# Substitutions in an antibody Fv modelled against a winged helix-turn-helix regulator

A tyrosine flanked by a glycine and an aspartate marked the site studied here, a largely helical surface of a winged helix-turn-helix transcriptional regulator from Bacillota. All structures and binding outcomes below came from computation, and none from experiment.

Target sequence: MHLAEDAASSIHSQPGGIYSVGDIAVDVDRHEVTLAGKRVELTPKEFELLLAFVKNPGKVLTRDFLLDTIWGYDFYGDTRVVDVHVSHLRDKIEEDPVSPRYLKTVRGVGYKLECA

Starting Fv: VH: EVKLQESGPGLVAPSQSLSITCTVSGFSDNLPPVNWVRQPPGKGLEWLGMIFAFGETAYNSALKSRLSISKDNSKSQVFLKMNSLQTDDTARYYCARGDQPTPPLAMHYWGQGTSVTVSS VL: DIELTQSPASLAVSLGQRATISCRASKSVDSSYASKMFWYQQKPGQPPKLLIYLASKRASGVPDRFWGSGSGTDFTLNIHPVEEEDAATYYCQHAFQAPETFGAGTKLEIK

The predicted pose of the binder on its target:
Amino acid sequence: MHLAEDAASSIHSQPGGIYSVGDIAVDVDRHEVTLAGKRVELTPKEFELLLAFVKNPGKVLTRDFLLDTIWGYDFYGDTRVVDVHVSHLRDKIEEDPVSPRYLKTVRGVGYKLECA
Amino acid sequence: EVKLQESGPGLVAPSQSLSITCTVSGFSDNLPPVNWVRQPPGKGLEWLGMIFAFGETAYNSALKSRLSISKDNSKSQVFLKMNSLQTDDTARYYCARGDQPTPPLAMHYWGQGTSVTVSS
Amino acid sequence: DIELTQSPASLAVSLGQRATISCRASKSVDSSYASKMFWYQQKPGQPPKLLIYLASKRASGVPDRFWGSGSGTDFTLNIHPVEEEDAATYYCQHAFQAPETFGAGTKLEIK
Repeated sequence: MHLAEDAASSIHSQPGGIYSVGDIAVDVDRHEVTLAGKRVELTPKEFELLLAFVKNPGKVLTRDFLLDTIWGYDFYGDTRVVDVHVSHLRDKIEEDPVSPRYLKTVRGVGYKLECA
Repeated sequence: EVKLQESGPGLVAPSQSLSITCTVSGFSDNLPPVNWVRQPPGKGLEWLGMIFAFGETAYNSALKSRLSISKDNSKSQVFLKMNSLQTDDTARYYCARGDQPTPPLAMHYWGQGTSVTVSS
Repeated sequence: DIELTQSPASLAVSLGQRATISCRASKSVDSSYASKMFWYQQKPGQPPKLLIYLASKRASGVPDRFWGSGSGTDFTLNIHPVEEEDAATYYCQHAFQAPETFGAGTKLEIK
């Protein structure tokens, strides 16, 4: 199964490469995101957020962790900016944002990206 | 096993530039920023700057006109450049970063540092 | 820039006694949910070692005889009971805003 090796390589690919989870593919060098082969337009922060998740498939990333790594010193203590961007990202990558297939809420903790 | 390793020139003449490489390996993710910190012989620690996961940087206010921090994610390397060196830039230079469960801004892991002497 | 003032600059403490090290920030280092204050131990010839993060939480492998406290502008590191291996220089550091800064350090000697 050549696809399994490509999928595993994309999950474990080096920084600056191509990362994928299910139908989502993120090409870091080209700043491109596709969903089932079709381009998805993301804002810079949405792209960074999705990239953080596809580099860490299945791992729960806390709101504080995401705030401190993606927004840094610009958003001291306001984790609601993370929730807003997750909502915007879901609108673009989920068929049904209220019942997400990929970007799931872990109540009281944060978010994770996985293919169910 | 996690590791940070600094590599630098050792001896540099005054007015020249310093380039140091931090090689980062063994971590489960590269989201925490990488910091640069120096320590002159017998003196305290001085934060130089940092580079965030996606390339944004922050610098020591007194040194920022001479500093540049960059990275090459494909090689897991972070670079410090400092221009117009003076003898008081003689120090041990460290790179450092955090890792969960500690906050990403904590400097939980440090390299052993590389010694830089600025002398004729 | 936030200036961190450590006191004392040095102290000598008998084995088994308490060492208390102070760090005062020129501005509050509290975010809405954490004090962005950290403590490091440095022994000669070694890189610094993280002891305390977010003012009061011990890093992995740090004995519970080390503890931090404080908020806002006033922070302390306590060591009790002091052991021979604790002879080192201790630094506070904030990560509340850029630039991050370190205190000048406190040298602990065992007498």

Heavy- and light-chain residues carry the prefixes H: and L:, and target residues have none. Numbering is sequential along each chain. Each mutant was built on the running best and compared with it.

## 1. H:104 and L:33

This mutant changed H:proline 104 to isoleucine and L:tyrosine 33 to glycine. The proline, in CDR-H3, had rested against Phe65 and Asp68, and the tyrosine, in CDR-L1, against Asp64, Leu67, Gly77 and Thr79.

Bearing these substitutions, the binder was predicted to bind less strongly. No reliable complex emerged. Losing either the proline's backbone constraint or the tyrosine's broad surface could have been responsible.

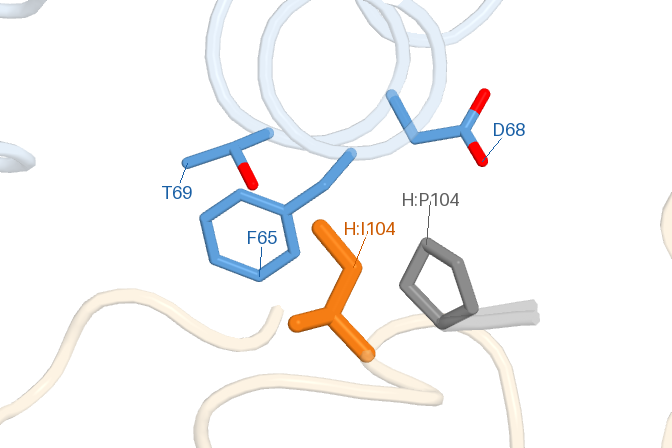
H:proline 104 to isoleucine near Phe65, Asp68 and Thr69, with the old side chain gray, the new one orange and target residues blue. Throughout, dashed lines are the polar contacts of just the one model drawn; the text follows the consensus of the predictions, so the two can differ.

## 2. L:36 and L:96

The substitutions were L:lysine 36 to histidine and L:phenylalanine 96 to glutamine. The lysine had formed a salt bridge with Asp68, and the phenylalanine's backbone had hydrogen-bonded to Tyr76.

The computed binding outlook was negative, and the binder's placement became uncertain. Histidine, shorter and mostly uncharged, probably could not sustain the salt bridge, although the glutamine may also have contributed.

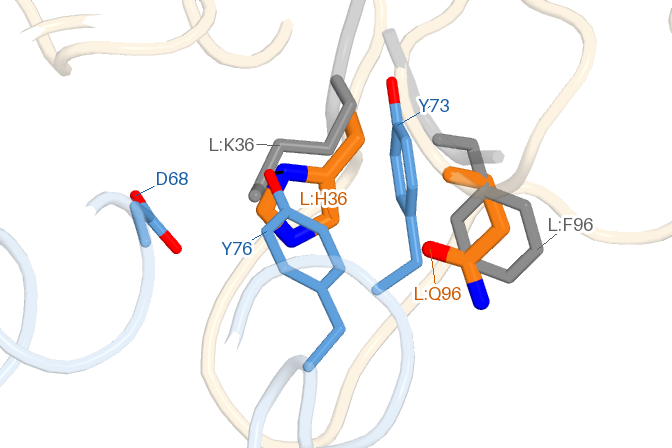
L:lysine 36 to histidine and L:phenylalanine 96 to glutamine, with Asp68, Tyr73 and Tyr76.

## 3. H:31 and L:36

Here H:leucine 31 to phenylalanine accompanied L:lysine 36 to tyrosine. The CDR-H1 leucine had lain against Ala52, Phe65 and Thr69, while the lysine paired with Asp68.

The variant's predicted affinity decreased, and its contacts could not be assigned. The charge opposite Asp68 was again missing, and a rigid ring may have fitted the leucine's niche poorly.

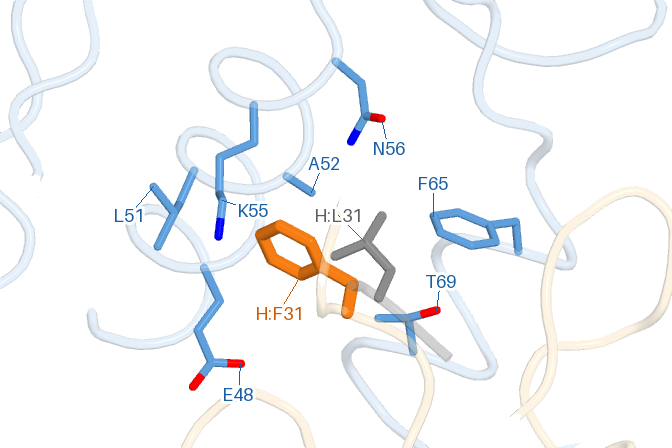
H:leucine 31 to phenylalanine among Ala52, Lys55, Phe65 and Thr69.

## 4. H:30 and H:32

CDR-H1 received H:asparagine 30 to lysine and H:proline 32 to asparagine. The original asparagine had no persistent target contact, and the proline touched Phe65.

These mutations were predicted to compromise affinity, and no dependable binding mode was found. Removing the proline may have loosened the loop, or the added positive charge may have been unwelcome near the target's lysines.

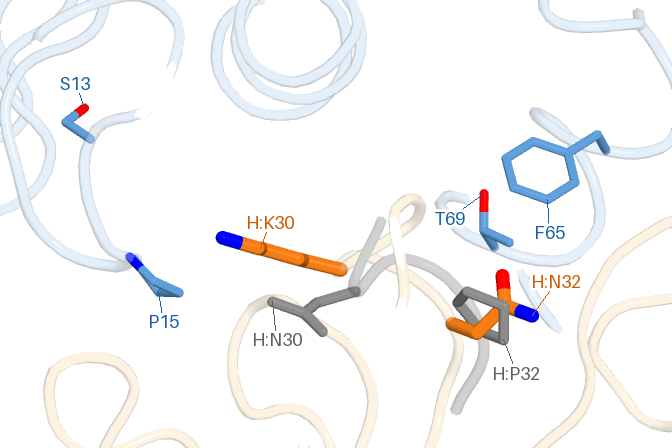
H:asparagine 30 to lysine and H:proline 32 to asparagine, superposed on the earlier pose, with Ser13, Pro15, Phe65 and Thr69.

## 5. H:52, H:104 and L:96

This mutant combined H:phenylalanine 52 to tyrosine, H:proline 104 to leucine and L:phenylalanine 96 to arginine. The original residues had contacted Gly72 and Tyr73, Phe65 and Asp68, and Tyr76 (through the binder's backbone), respectively.

Applied to the running best, the set disfavored modelled binding. The complex was too uncertain to apportion blame, though a second aliphatic replacement for the proline had now accompanied a loss.

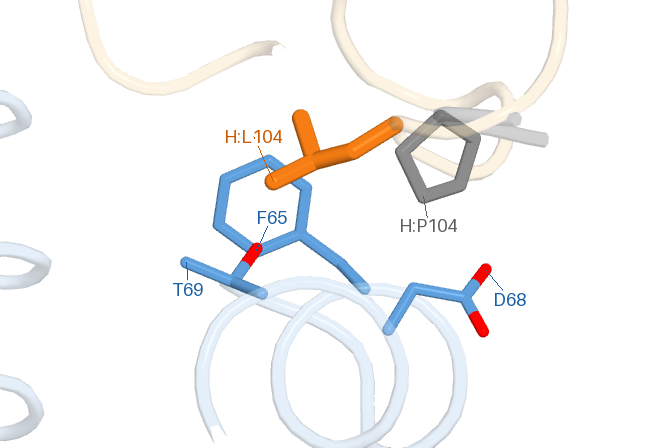
H:proline 104 to leucine beside Phe65, Asp68 and Thr69.

## 6. H:105 and L:36

The substitutions were H:leucine 105 to methionine and L:lysine 36 to arginine. The CDR-H3 leucine had only grazed Asp68 and Tyr73, and the lysine had been salt-bridged to Asp68.

With both, the binder was predicted to bind more strongly, and it became the running best. Methionine settled against Asp68, Gly72 and Tyr73, while arginine kept the salt bridge. The longer, unbranched methionine probably reached surface that leucine could not, and guanidinium pairs well with carboxylates, but their contributions were not separated.

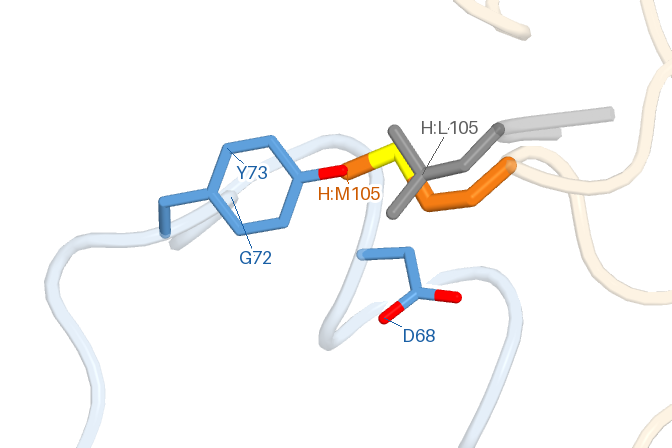
H:leucine 105 to methionine with Asp68, Gly72 and Tyr73.

## 7. H:32 and H:52

H:proline 32 to threonine was paired with H:phenylalanine 52 to tyrosine. The proline had touched Phe65 in the starting model, and the CDR-H2 phenylalanine lay against Gly72 and Tyr73.

The predicted outlook for binding was strongly negative, with no credible placement of the Fv. The loop may have needed proline's rigidity, or the added hydroxyl may have lacked room beside Gly72.

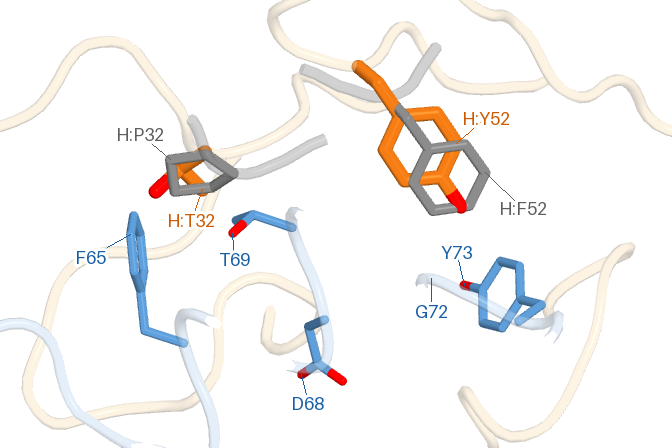
H:proline 32 to threonine and H:phenylalanine 52 to tyrosine, with Phe65, Thr69, Gly72 and Tyr73.

## 8. H:104, L:97 and L:98

This mutant carried H:proline 104 to arginine, L:glutamine 97 to leucine and L:alanine 98 to isoleucine. The proline had contacted Phe65 and Asp68. In CDR-L3, the glutamine brushed Tyr73 and the alanine sat against it.

The variant's computed affinity decreased sharply, and no binding mode could be trusted. An altered CDR-H3 shape or crowding of Tyr73 by isoleucine was a plausible cause.

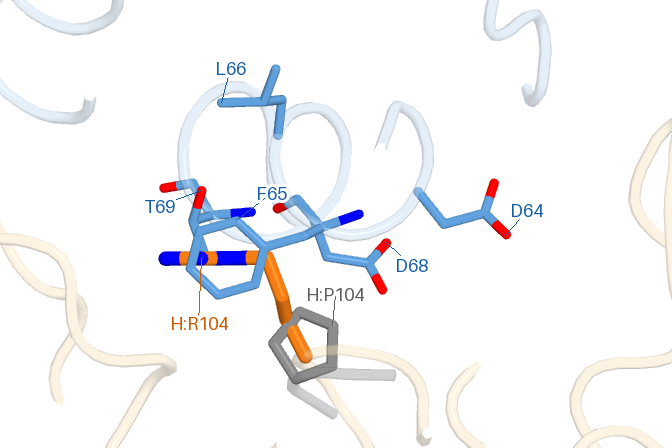
H:proline 104 to arginine, superposed on the earlier pose, with Asp64, Phe65, Asp68 and Thr69.

## 9. H:29 and H:100

The substitutions were H:aspartate 29 to arginine and H:glutamine 100 to serine. The aspartate had touched Asn56 and formed a salt bridge with Lys59. The glutamine had lain against Phe65 and hydrogen-bonded to the Val60 backbone.

The mutations severely compromised predicted affinity and left the docking unresolved. Arginine presumably repelled Lys59, and serine was probably too short to replace glutamine's contacts.

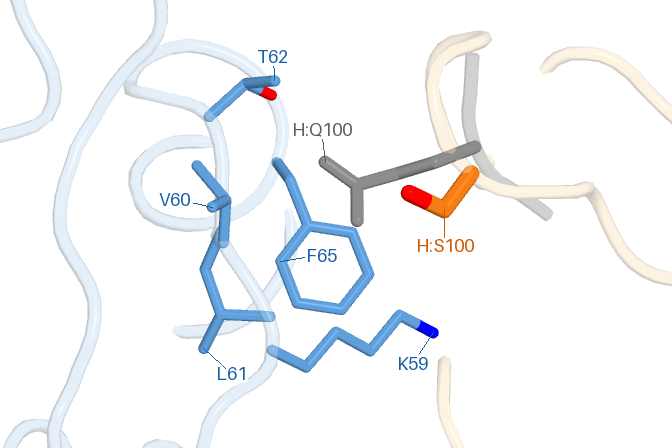
H:glutamine 100 to serine, superposed on the earlier pose, with Lys59, Val60, Thr62 and Phe65.

## 10. H:52 and L:100

H:phenylalanine 52 to leucine came with L:glutamate 100 to glutamine. The phenylalanine had covered Gly72 and Tyr73, and the glutamate had both leaned on and hydrogen-bonded to Tyr73.

Applied to the running best, the pair favored modelled binding and was carried forward. Leucine retained Gly72, and glutamine preserved the Tyr73 interactions. Elsewhere, H:Glu56 gained a salt bridge with Lys45, and H:Met105 a backbone hydrogen bond to Asp68. H:Leu31 left Phe65, L:Tyr33 left Asp64, and L:Ser32 lost its hydrogen bond to Gly77. The smaller leucine may have let the binder reseat, or removing a charge may have suited this acidic surface.

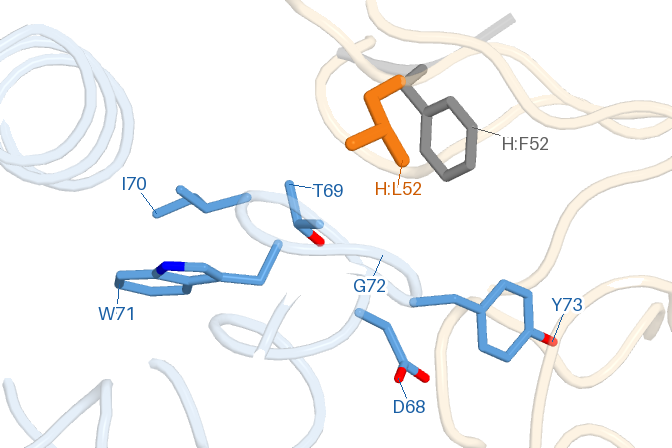
H:phenylalanine 52 to leucine near Trp71, Gly72 and Tyr73.

## 11. H:104 and L:97

H:proline 104 to arginine and L:glutamine 97 to leucine were revisited, this time leaving L:Ala98 intact. The proline still lay against Phe65 and Asp68, and the glutamine touched Tyr73 only lightly.

So substituted, the binder was expected to bind far less strongly, and its position was again indeterminate. Isoleucine at L:98 was therefore not required for a large loss. Because the glutamine contributed little contact, the missing proline seemed the likelier cause.

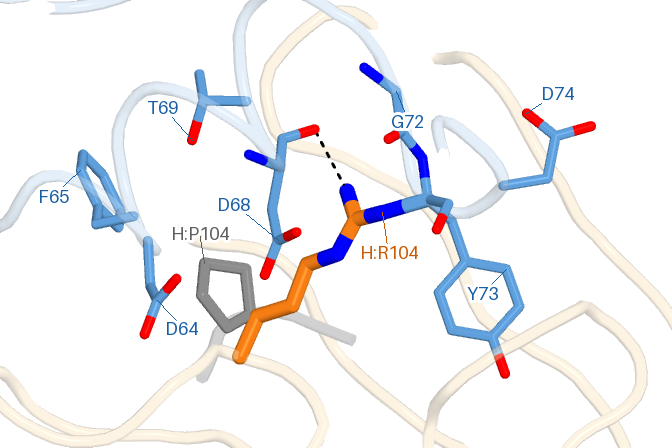
H:proline 104 to arginine with Asp64, Phe65, Asp68 and Thr69.

## 12. H:28, H:31 and L:98

This mutant combined H:serine 28 to glutamate, H:leucine 31 to lysine and L:alanine 98 to serine. The original serine had skimmed Lys59, the leucine had rested on Ala52 and Lys55, and the alanine on Tyr73.

The computed outlook for binding was strongly negative. Neither new heavy-chain residue held a contact, and H:Asp29 lost a hydrogen bond to Asn56. L:Ser98 stayed against Tyr73, and L:Gln97 reached Tyr76. The damage thus appeared to lie in CDR-H1, where a charge had replaced a hydrophobic anchor beside Lys55.

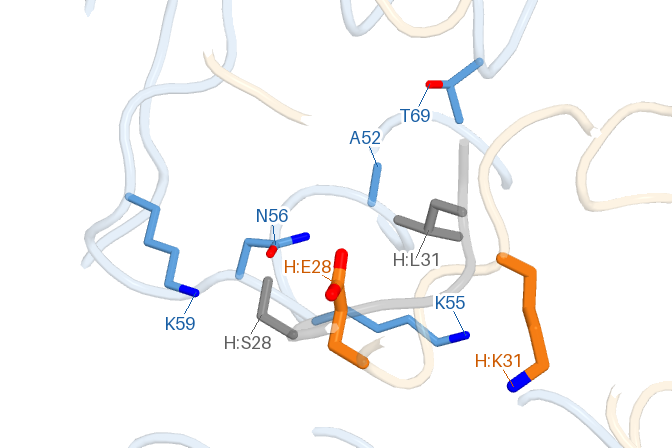
H:serine 28 to glutamate and H:leucine 31 to lysine, with Ala52, Lys55, Asn56 and Lys59.

## 13. H:104 and L:36

H:proline 104 to lysine accompanied a reversion, L:arginine 36 to lysine. The proline had contacted Phe65 and Asp68, and the arginine had paired with Asp68.

The variant's predicted affinity fell steeply, without a well-defined complex. Lysine at L:36 had supported the salt bridge in the starting design, so suspicion fell mainly on H:104. Nearby acidic residues apparently did not make a flexible cation an adequate replacement for proline.

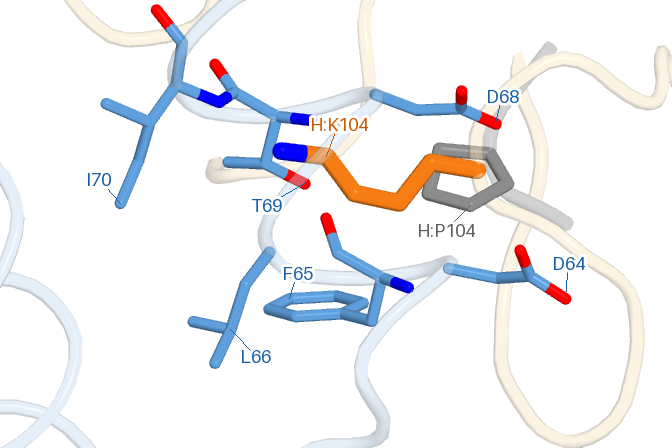
H:proline 104 to lysine, superposed on the earlier pose, with Asp64, Phe65, Asp68 and Thr69.

## 14. H:33, L:36 and L:100

H:proline 33 to histidine joined two reversions, L:arginine 36 to lysine and L:glutamine 100 to glutamate. The proline had made marginal contact with Asp68 and Thr69, the arginine had bridged to Asp68, and the glutamine had engaged Tyr73.

These mutations compromised modelled affinity. Histidine nevertheless hydrogen-bonded to the Asp68 backbone and touched Thr69, and both reverted residues kept their partners. Contacts appeared with Lys55, Ile70 and Asp78, whereas H:Leu52 left Gly72 and the H:Asp29–Asn56 and H:Glu56–Lys45 links disappeared. This mixed exchange did not clearly explain the decline.

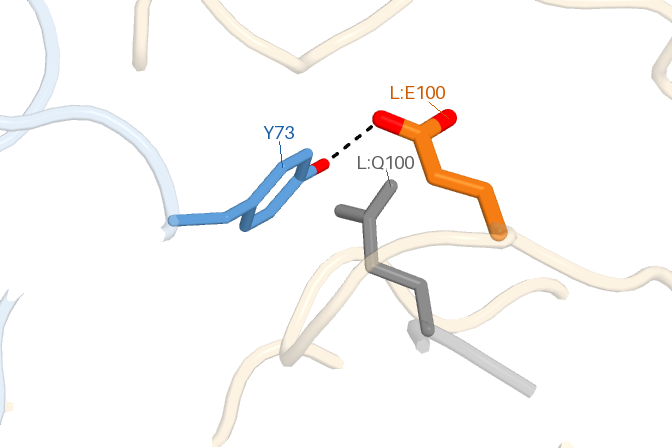
L:glutamine 100 to glutamate beside Tyr73.

## 15. H:31 and L:33

The substitutions were H:leucine 31 to proline and L:tyrosine 33 to phenylalanine. The leucine had lain against Ala52 and Lys55, and the tyrosine against Thr79.

Applied to the running best, the pair strongly disfavored predicted binding. Proline kept only a slight touch on Lys55, and H:Asp29 lost its hydrogen bond to Asn56. Phenylalanine retained Thr79 and added Arg80. Loss of the leucine's packing seemed the simplest explanation, although the missing hydroxyl could also have mattered.

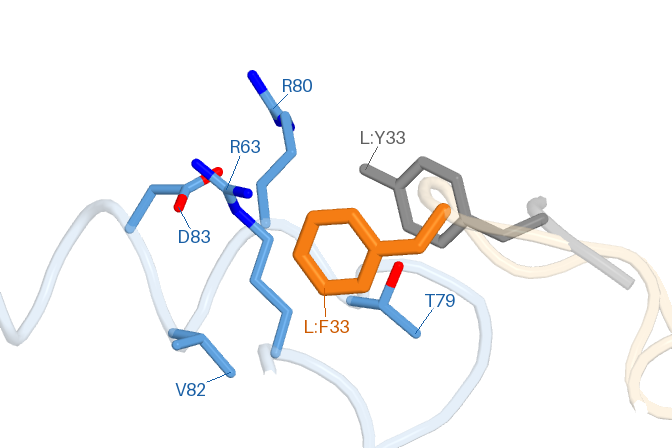
L:tyrosine 33 to phenylalanine with Arg63, Thr79 and Arg80.

## 16. H:30, H:56 and L:34

This mutant carried H:asparagine 30 to aspartate, H:glutamate 56 to serine and L:alanine 34 to glycine. Neither the asparagine nor the alanine had held a target contact. The CDR-H2 glutamate had bridged to Lys45 but lay close to the like charges of Glu48 and Asp74.

Bearing these substitutions, the binder was predicted to bind more strongly and became the running best. Aspartate formed a salt bridge with Lys55, while serine and glycine made no lasting contact. H:Leu31 moved from Lys55 back to Phe65 and Thr69, and H:Pro104 gained Thr69. Hydrogen bonds from H:Asp29 to Asn56 and from H:Gln100 to the Thr62 backbone were lost. The gain probably reflected moving negative charge from an acidic neighborhood to a basic one, although no substitution was tested alone.

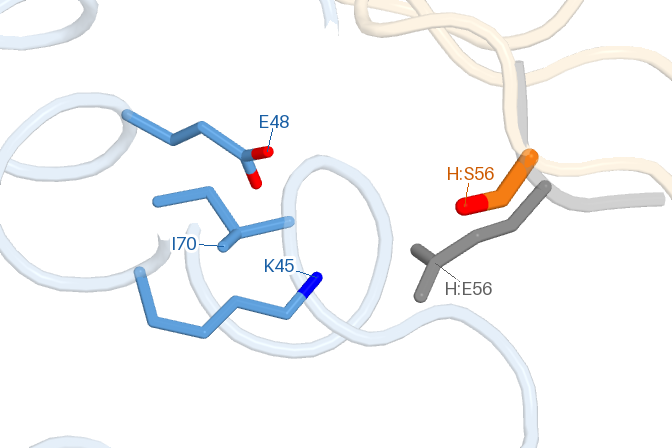
H:glutamate 56 to serine near Lys45, Glu48 and Ile70.

## The resulting design and the target's preferences

Mutant 16, which also inherited the substitutions of mutants 6 and 10, was the best overall. Its predicted binding was far better than that of the starting Fv, and its interface was modelled with moderate confidence.

Final Fv: VH: EVKLQESGPGLVAPSQSLSITCTVSGFSDDLPPVNWVRQPPGKGLEWLGMILAFGSTAYNSALKSRLSISKDNSKSQVFLKMNSLQTDDTARYYCARGDQPTPPMAMHYWGQGTSVTVSS VL: DIELTQSPASLAVSLGQRATISCRASKSVDSSYGSRMFWYQQKPGQPPKLLIYLASKRASGVPDRFWGSGSGTDFTLNIHPVEEEDAATYYCQHAFQAPQTFGAGTKLEIK

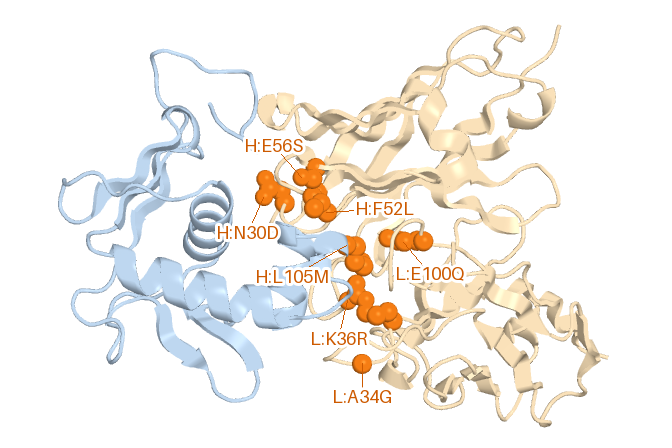
The final complex, with the target pale blue, the binder pale orange and side chains differing from the start as orange spheres.

The predictions favored compact or flexible nonpolar side chains on the helical surface: H:Leu31 against Ala52, Phe65 and Thr69, H:Pro104 against Phe65, Asp68 and Thr69, H:Leu52 against Trp71 and Gly72, and H:Met105 across Asp68, Gly72 and Tyr73. Tyr73 was further enclosed by H:Met50, L:Ala98 and a neutral hydrogen-bonding partner, L:Gln100. Aromatic rings served the flanks, with H:Phe54 on Glu48 and Leu51, and L:Tyr33 on Asp64, Gly77 and Thr79 while hydrogen-bonding to Asp68. The favored charges were arginine at L:36 opposite Asp68 and aspartate at H:30 opposite Lys55, with a small neutral residue at H:56.

The predictions disfavored mutants that replaced H:Pro104, H:Pro32 or H:Leu31, added positive charge to CDR-H1, removed it from L:36, or placed tyrosine at H:52. Because every mutant combined substitutions, these preferences remained inferences about individual positions.